# Minibinder design against a Lacticaseibacillus uracil-DNA glycosylase-like domain-containing protein

Target sequence: MRQPIPNTQGFLAGFGNPKPRLILVGEAPGETELTSHRPFSGRAGAKLALMLDVLGLTRADVFITVSFPRRPIRLNEKTQRVVNRPPTANEILADADLLDCELSRLPQVPLLLMGNTAINRLYQGRVSDYAGQIIHHTLKHKRDQQLMFTGAVRTFAVCAHPAALLYRKQTEQATLAQLSAIKAQLLEDFA

Starting binder: MINIDLEKFKYLDREEKIDKMEELIKKYAPDNKELQKSFKKLKKSDEEDFMELLEKIIDGLFELQ

Here is the predicted structure of the unmutated complex.
Amino acid sequence: MRQPIPNTQGFLAGFGNPKPRLILVGEAPGETELTSHRPFSGRAGAKLALMLDVLGLTRADVFITVSFPRRPIRLNEKTQRVVNRPPTANEILADADLLDCELSRLPQVPLLLMGNTAINRLYQGRVSDYAGQIIHHTLKHKRDQQLMFTGAVRTFAVCAHPAALLYRKQTEQATLAQLSAIKAQLLEDFA
Amino acid sequence: MINIDLEKFKYLDREEKIDKMEELIKKYAPDNKELQKSFKKLKKSDEEDFMELLEKIIDGLFELQ
């Protein structure tokens, strides 16, 4: 049984094709995702669909997971409403076993790390440091109560989180162009 | 120079997004009547129109830089 974590709600494991062509890693579920029991079921989901389309994929081709499987919440003191917040490093570490397990089951599958939380969970730096690149490196996994680079070298790319595409047209256009440019190299056939 | 972290915008509720837009307009475009008109519409909009107006204001702010 998972330990309770203060100021979080619910739980959402990864979902999708058990033999995917690509693993998508986001940040954490929101309210809509907890209700639907599916990742990226809110407004960001439509932007994810555009990103997959550029890659020549649909949701049926992928496995979608998150850096932290609970909804991190805060109270807006002015409105008294519950709102989303980013997960803390300690929260991510406390539940890190789920993502590590999910990735260990798919060792040959490339990844797309979507947003700075996913990049910092599994690698390092910021989206802007790596946009348009294919990276071959080990990923961070939980070892000895910390996240450490370990295990086999993986192939991955990074991009903006789909939610970022909601707020500026140029961010959407740039993200889609970056994915189109790396498509062939990221999704190389094994046959 | 406008410095908006768009990834973090998803952590603002409606009221906080409105407050942030007011702050940015006052700082970077205080005399721009078109953006102020769009901001007034943003405050009164329903959920669907809100996101379109928000994107328009953000695009407009960046176009002024």
């Amino acid at each position: 049984m998972r330990q309770p974590i203060p100021n979080t709600q619910g739980f959402l494991a990864g979902f999708g094709n058990p033999k995917p062509r690509l693993i998508l890693v986001g940040e954490a579920p929101g309210e809509t995702e907890l209700t639907s029991h599916r990742p990226f079921s809110g407004r960001a989901g439509a932007k994810l669909a555009l990103m997959l389309d550029v890659l020549g994929l649909t949701r049926a081709d992928v496995f979608i997971t998150v850096s932290f499987p609970r909804r991190p919440i805060r109270l807006n003191e002015k409105t008294q409403r519950v709102v989303n917040r980013p997960p803390t490093a300690n929260e991510i570490l406390a539940d890190a076993d789920l993502l590590d397990c999910e990735l260990s089951r798919l060792p040959q599958v490339p990844l797309l790390l979507m947003g700075n939380t996913a990049i910092n969970r599994l690698y390092q730096g910021r989206v802007s440091d790596y946009a348009g690149q294919i990276i071959h490196h080990t990923l961070k996994h939980k070892r000895d109560q910390q996240l450490m680079f370990t295990g086999a070298v993986r192939t991955f790319a990074v991009c903006a989180h789909p939610a970022a595409l909601l707020y500026r047209k140029q961010t959407e256009q740039a993200t889609l162009a970056q994915l189109s440019a790396i498509k062939a190299q990221l999704l190389e056939d094994f046959a | 120079m406008i410095n908006i972290d768009l990834e973090k915008f998803k952590y603002l509720d409606r009221e906080e997004k409105i407050d942030k837009m007011e702050e940015l307009i006052k700082k970077y475009a205080p005399d721009n009547k078109e953006l102020q008109k769009s901001f007034k519409k943003l405050k009164k909009s329903d959920e669907e129109d809100f996101m379109e107006l928000l994107e328009k204001i953000i695009d407009g702010l960046f176009e002024l830089q």

All structures here are models, and every binding outcome is a prediction drawn from them, not a measurement.

## F50V

F50V, in the binder's helix 4, is predicted to impair binding, so the starting design stays. Neither Phe50 nor Val50 steadily touches the target, and the contacts do not explain the loss. The ring may support the binder's own fold.

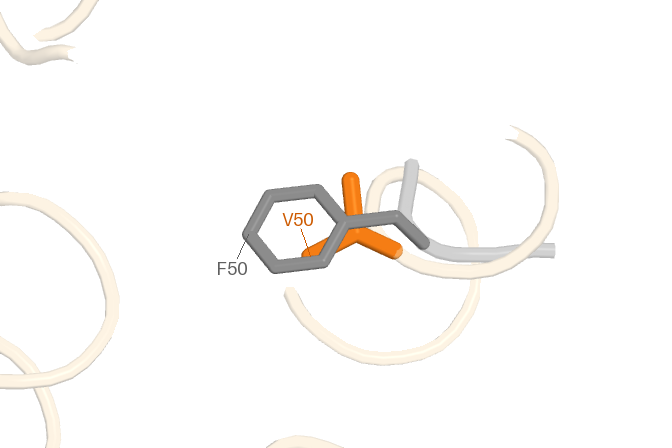
Close-up of F50V with no target residue near enough to draw; close-ups show old side chains in gray, new ones in orange and target residues in blue. The close-ups each come from a single predicted structure, whose polar contacts are dashed; the description keeps to bonds found in a majority of the models.

## E15S and M51I

Together, E15S and M51I are computed to be favorable, and both are kept. In helix 2, Glu15 rests against target Thr79, whereas the short Ser15 hydrogen-bonds to target Asn76. In helix 4, Ile51 retains methionine's contact with target Arg43 but trades Tyr167 for Leu166. Binder Glu55 also gains contact with target Arg168. Either mutation could account for the gain.

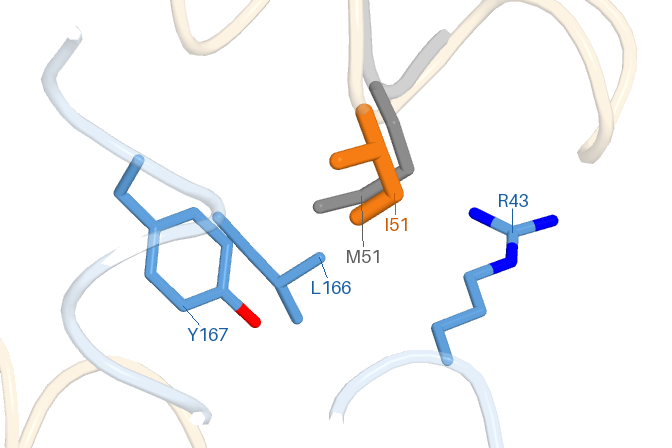
M51I beside target Arg43, Leu166 and Tyr167.

## K10M

With K10M in helix 1, predicted binding is stronger, and this mutant becomes the best design so far. Lys10 forms a salt bridge with target Glu27, hydrogen-bonds to His161 and touches Ala163. Met10 gives up the polar bonds and lies against target His161 and Ala163. This patch seems to prefer a long nonpolar side chain, perhaps because burying a charge costs more than the salt bridge returns.

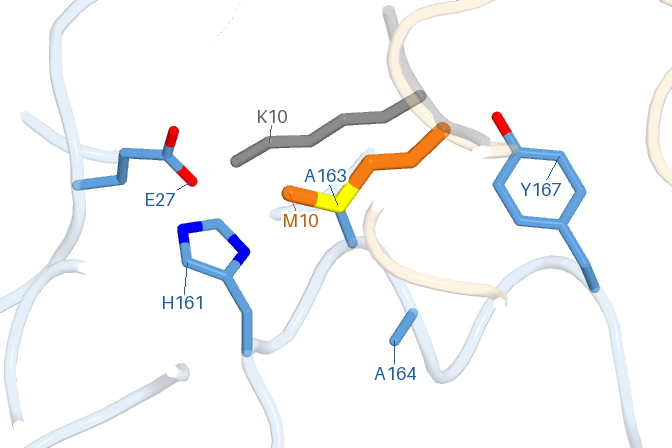
K10M with target Glu27, His161, Ala163, Ala164 and Tyr167.

## Y28F, L54V and F62Y

Combining Y28F, L54V and F62Y gives a predicted gain, and all three carry forward. Position 28, in helix 2, has no lasting target contact either way. In helix 4, Val54 meets target Tyr167 as leucine does, and Tyr62 takes over phenylalanine's place against target Arg168. Binder Ile58 loses contact with target Tyr167. These small shifts offer no clear reason for the improvement.

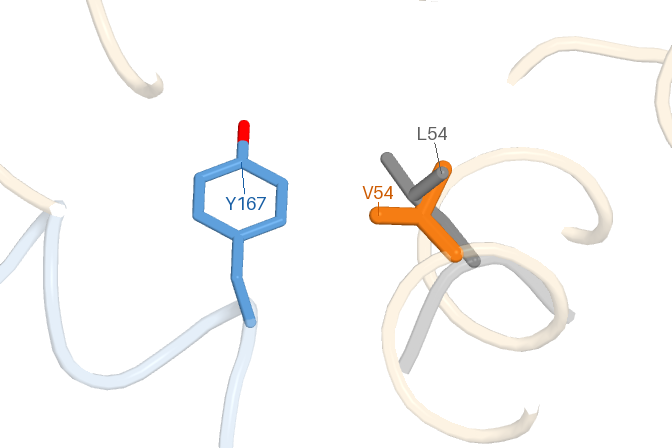
L54V next to target Tyr167.

## F9I, L12M and E52D

The predicted effect of F9I, L12M and E52D is positive, making this mutant the best design so far. Ile9, in helix 1, preserves the contact with target Tyr167, and loop position 12 only grazes target Arg74 with either side chain. In helix 4, Asp52 forms a salt bridge with target Arg43 that the longer glutamate lacks. Binder Met10 now touches target Tyr167, and binder Lys17 hydrogen-bonds to it. Closer packing around that tyrosine may help, but no single mutation can be credited.

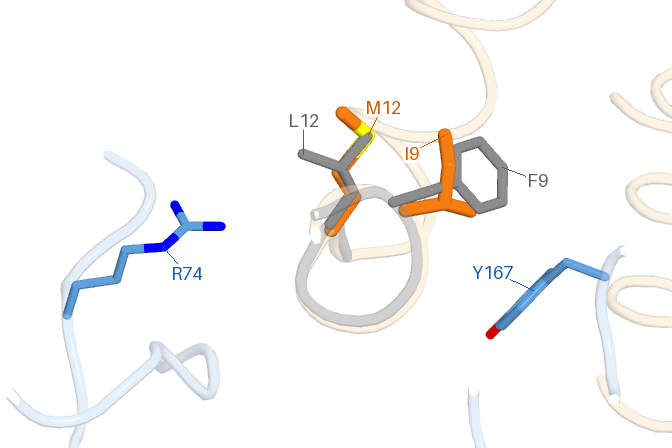
F9I and L12M with target Arg74 and Tyr167.

## E7D, I58F and Y62A

E7D, I58F and Y62A bring a large predicted loss and are dropped. In helix 1, Glu7 lies against target Gly115 and Asn116 and hydrogen-bonds to the Asn116 backbone, despite sitting near the like-charged Glu27. The shorter Asp7 makes a hydrogen bond to Asn116 but loses the packing. In helix 4, Phe58 touches target Tyr167 as well as Arg168, while Ala62 scarcely reaches Arg168. Binder Asp59 gains a salt bridge to target Arg168, but binder Lys17 loses its bond to Tyr167. Lost packing and crowding by the new ring are both possible causes.

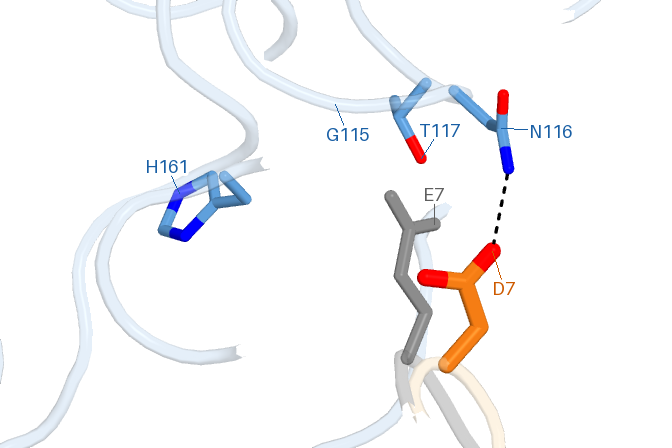
E7D near target Gly115, Asn116, Thr117 and His161.

## D59V

D59V, in helix 4, is computed to be unfavorable and is not kept. Asp59 sits against target Lys169 and hydrogen-bonds to its backbone. Valine's side chain cannot make that bond and leans on target Arg168 instead, apparently a poor exchange on this positively charged stretch.

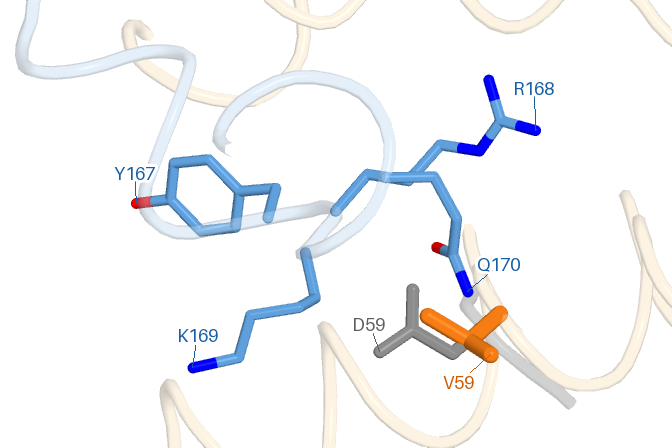
D59V alongside target Tyr167, Arg168, Lys169 and Gln170.

## L6I

Predicted binding is weaker with L6I, so leucine stays in helix 1. Leu6 fits against target Ala164, Arg168 and Thr171. Ile6 keeps Ala164 and Arg168 but exchanges Thr171 for Tyr167, and binder Glu7 gains a hydrogen bond to target Asn116. Isoleucine branches closer to the backbone, which may cost it the reach to Thr171.

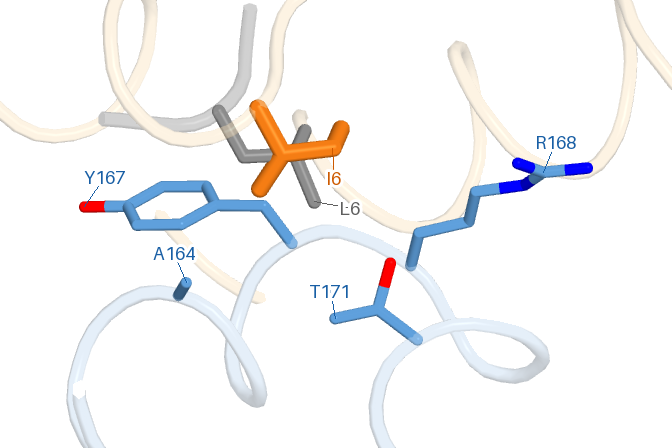
L6I among target Ala164, Tyr167, Arg168 and Thr171.

## E7Q and E16G

E7Q with E16G is predicted to impair binding severely, and neither is adopted. Gln7 removes the like-charge pairing with target Glu27, but only brushes the surface around Gly115 and Asn116. In helix 2, Gly16 abolishes the salt bridge to target Arg74 and may loosen the helix. Binder Tyr11 also loses its backbone hydrogen bond to target Arg74, and binder Lys17 its bond to Tyr167. Either mutation, or both, could be responsible.

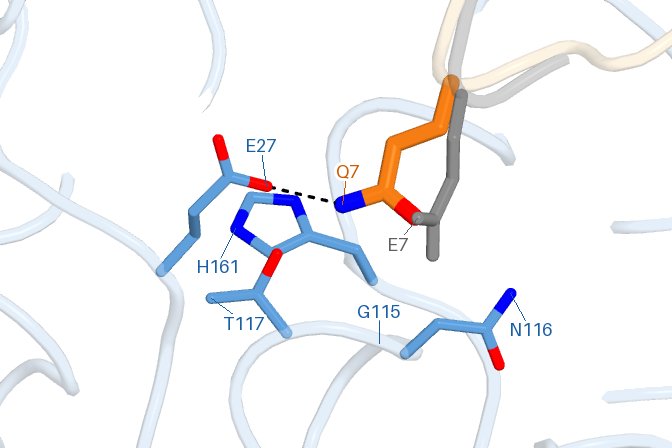
E7Q with target Glu27, Gly115, Asn116, Thr117 and His161.

## I9A and I58W

For I9A plus I58W, the predicted effect is strongly negative, and the best design so far stands. Ala9 hardly reaches target Tyr167, while Trp58 settles on that ring in place of isoleucine's contact with Arg168. Binder Met10 and Val54 both lose contact with target Tyr167, although binder Asp59 gains a salt bridge to Arg168. One bulky ring seems a poor substitute for the smaller side chains surrounding the tyrosine, though the two mutations are not separated.

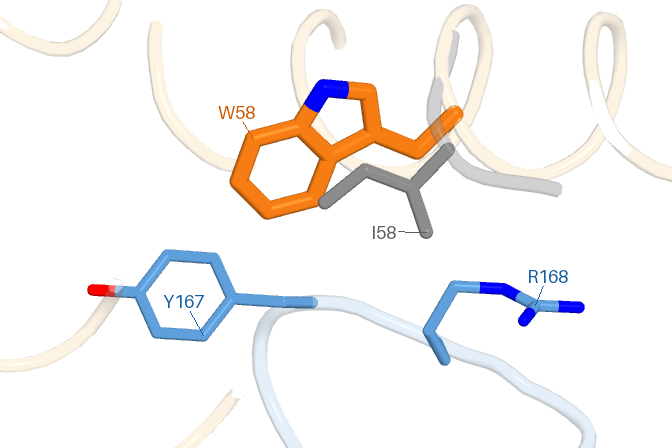
I58W beside target Tyr167 and Arg168.

## D13E, E16K and D59S

D13E, E16K and D59S are computed to be highly unfavorable and are discarded. The model cannot place this mutant reliably, so its contacts are unknown. Before mutation, loop residue Asp13 hydrogen-bonds to target Asn76 and touches Val83, Glu16 pairs with target Arg74, and Asp59 holds the target's Lys169 backbone. A lysine facing Arg74 would replace attraction with repulsion, one plausible contributor.

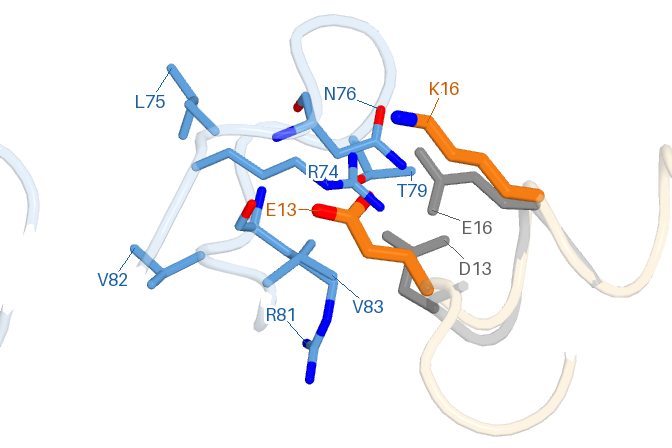
D13E and E16K laid onto the earlier design's pose, with target residues including Arg74, Asn76, Thr79 and Val83.

## Y62D

Y62D leaves predicted binding about the same, and tyrosine is retained. Asp62 replaces the ring's packing on target Arg168 with a salt bridge. The binder's N-terminus also joins in: Met1 touches target Arg168 and Gln170, and the Ile2 backbone hydrogen-bonds to Arg168. This arginine appears to accept either an aromatic or an acidic partner.

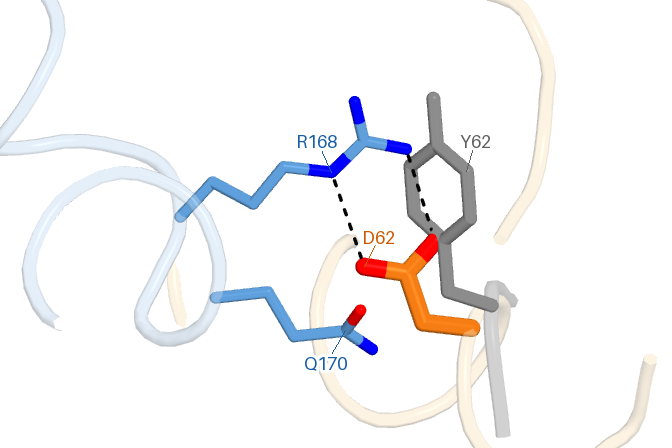
Y62D with target Arg168 and Gln170.

## E16T

On its own, E16T gives a predicted loss and is set aside. Thr16 is too short and uncharged to replace the salt bridge with target Arg74, and merely skims Asn76. Binder Tyr11 again loses its backbone bond to that arginine, suggesting that Glu16 holds Arg74 in position. This fits the predicted losses of the mutants containing Gly16 and Lys16.

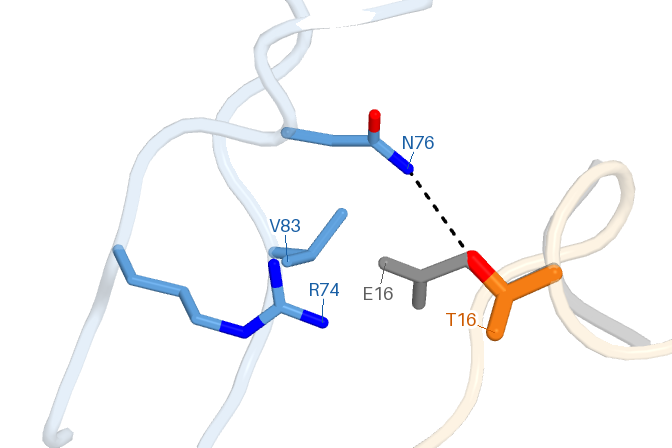
E16T near target Arg74, Asn76 and Val83.

## M10P

M10P weakens predicted binding, so methionine remains. Met10 now spans target His161, Ala163, Ala164 and Tyr167, whereas Pro10 reaches only Ala163 and Tyr167 and may distort helix 1. Binder Glu7 moves away from target Glu27 and gains a hydrogen bond to Asn116. Binder Asp13 and Glu16 gain bonds to target Thr79 and Asn76 respectively, while binder Ser15 loses its bond to Asn76. The rearrangement apparently fails to repay the lost packing.

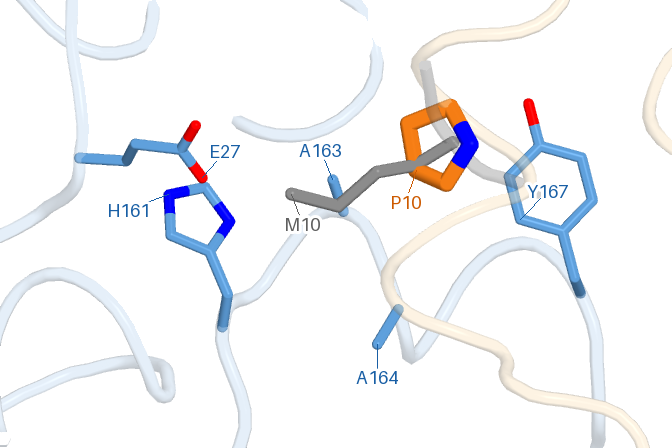
M10P with target Glu27, His161, Ala163, Ala164 and Tyr167.

## L6E, E7M and D52G

Predicted binding is essentially unchanged by L6E, E7M and D52G, which are not carried forward. Glu6 stays against target Ala164 and Arg168, adds Tyr167 and hydrogen-bonds to Thr171. Met7 leaves target Gly115, Asn116 and the like-charged Glu27 for His161, Ala163 and Ala164. Gly52 gives up the salt bridge to target Arg43. Binder Met10 loses target His161, and binder Lys17 and Asp19 lose their bonds to target Tyr167 and Lys78. Gains and losses may be cancelling.

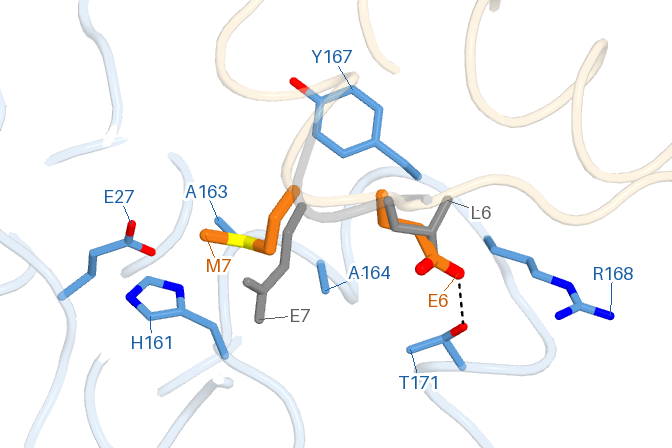
E7M and L6E with target residues including His161, Ala163, Ala164, Arg168 and Thr171.

## Final design

The best design overall carries F9I, K10M, L12M, E15S, Y28F, M51I, E52D, L54V and F62Y. Its predicted binding is far stronger than the starting binder's, and its interface is modeled with confidence.

Final binder: MINIDLEKIMYMDRSEKIDKMEELIKKFAPDNKELQKSFKKLKKSDEEDFIDLVEKIIDGLYELQ

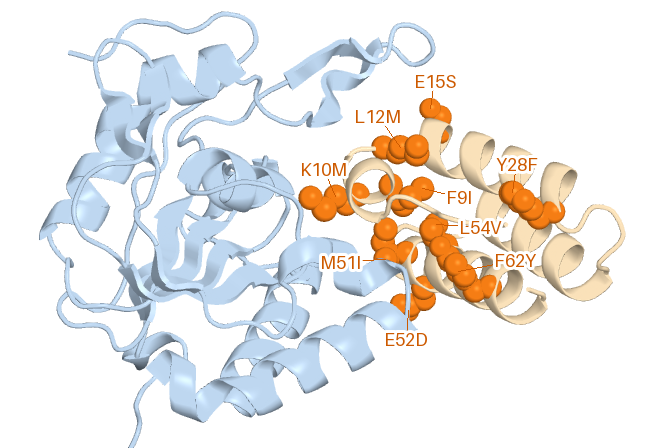
The final complex, with the target pale blue, the binder pale orange and side chains that differ from the start as orange spheres.

## What this target wants

The predictions favor nonpolar packing from target His161 to Thr171, centered on Tyr167. Binder Ile9, Met10, Lys17, Ile51, Val54 and Glu55 surround that ring. Methionine is preferred to lysine or proline at binder position 10, and leucine, which reaches target Thr171, to isoleucine at position 6.

Acidic binder residues are favored opposite the target's basic ones, most clearly Glu16 at Arg74 and Asp59 at Lys169. The salt bridge from binder Asp52 to target Arg43 is less clearly needed, and position 62 can meet target Arg168 with a ring or an acid. Binder Tyr11, never mutated, engages target Glu27, Arg74 and Asn84 to Pro86, while binder Asp13 and Ser15 hydrogen-bond to target Asn76.

The predictions argue against removing the acids at binder positions 16 and 59 or shrinking Phe50 to valine. Aromatic rings at 58, alanine at 9, and aspartate or glutamine at 7 also warrant caution, though each appears only alongside other mutations.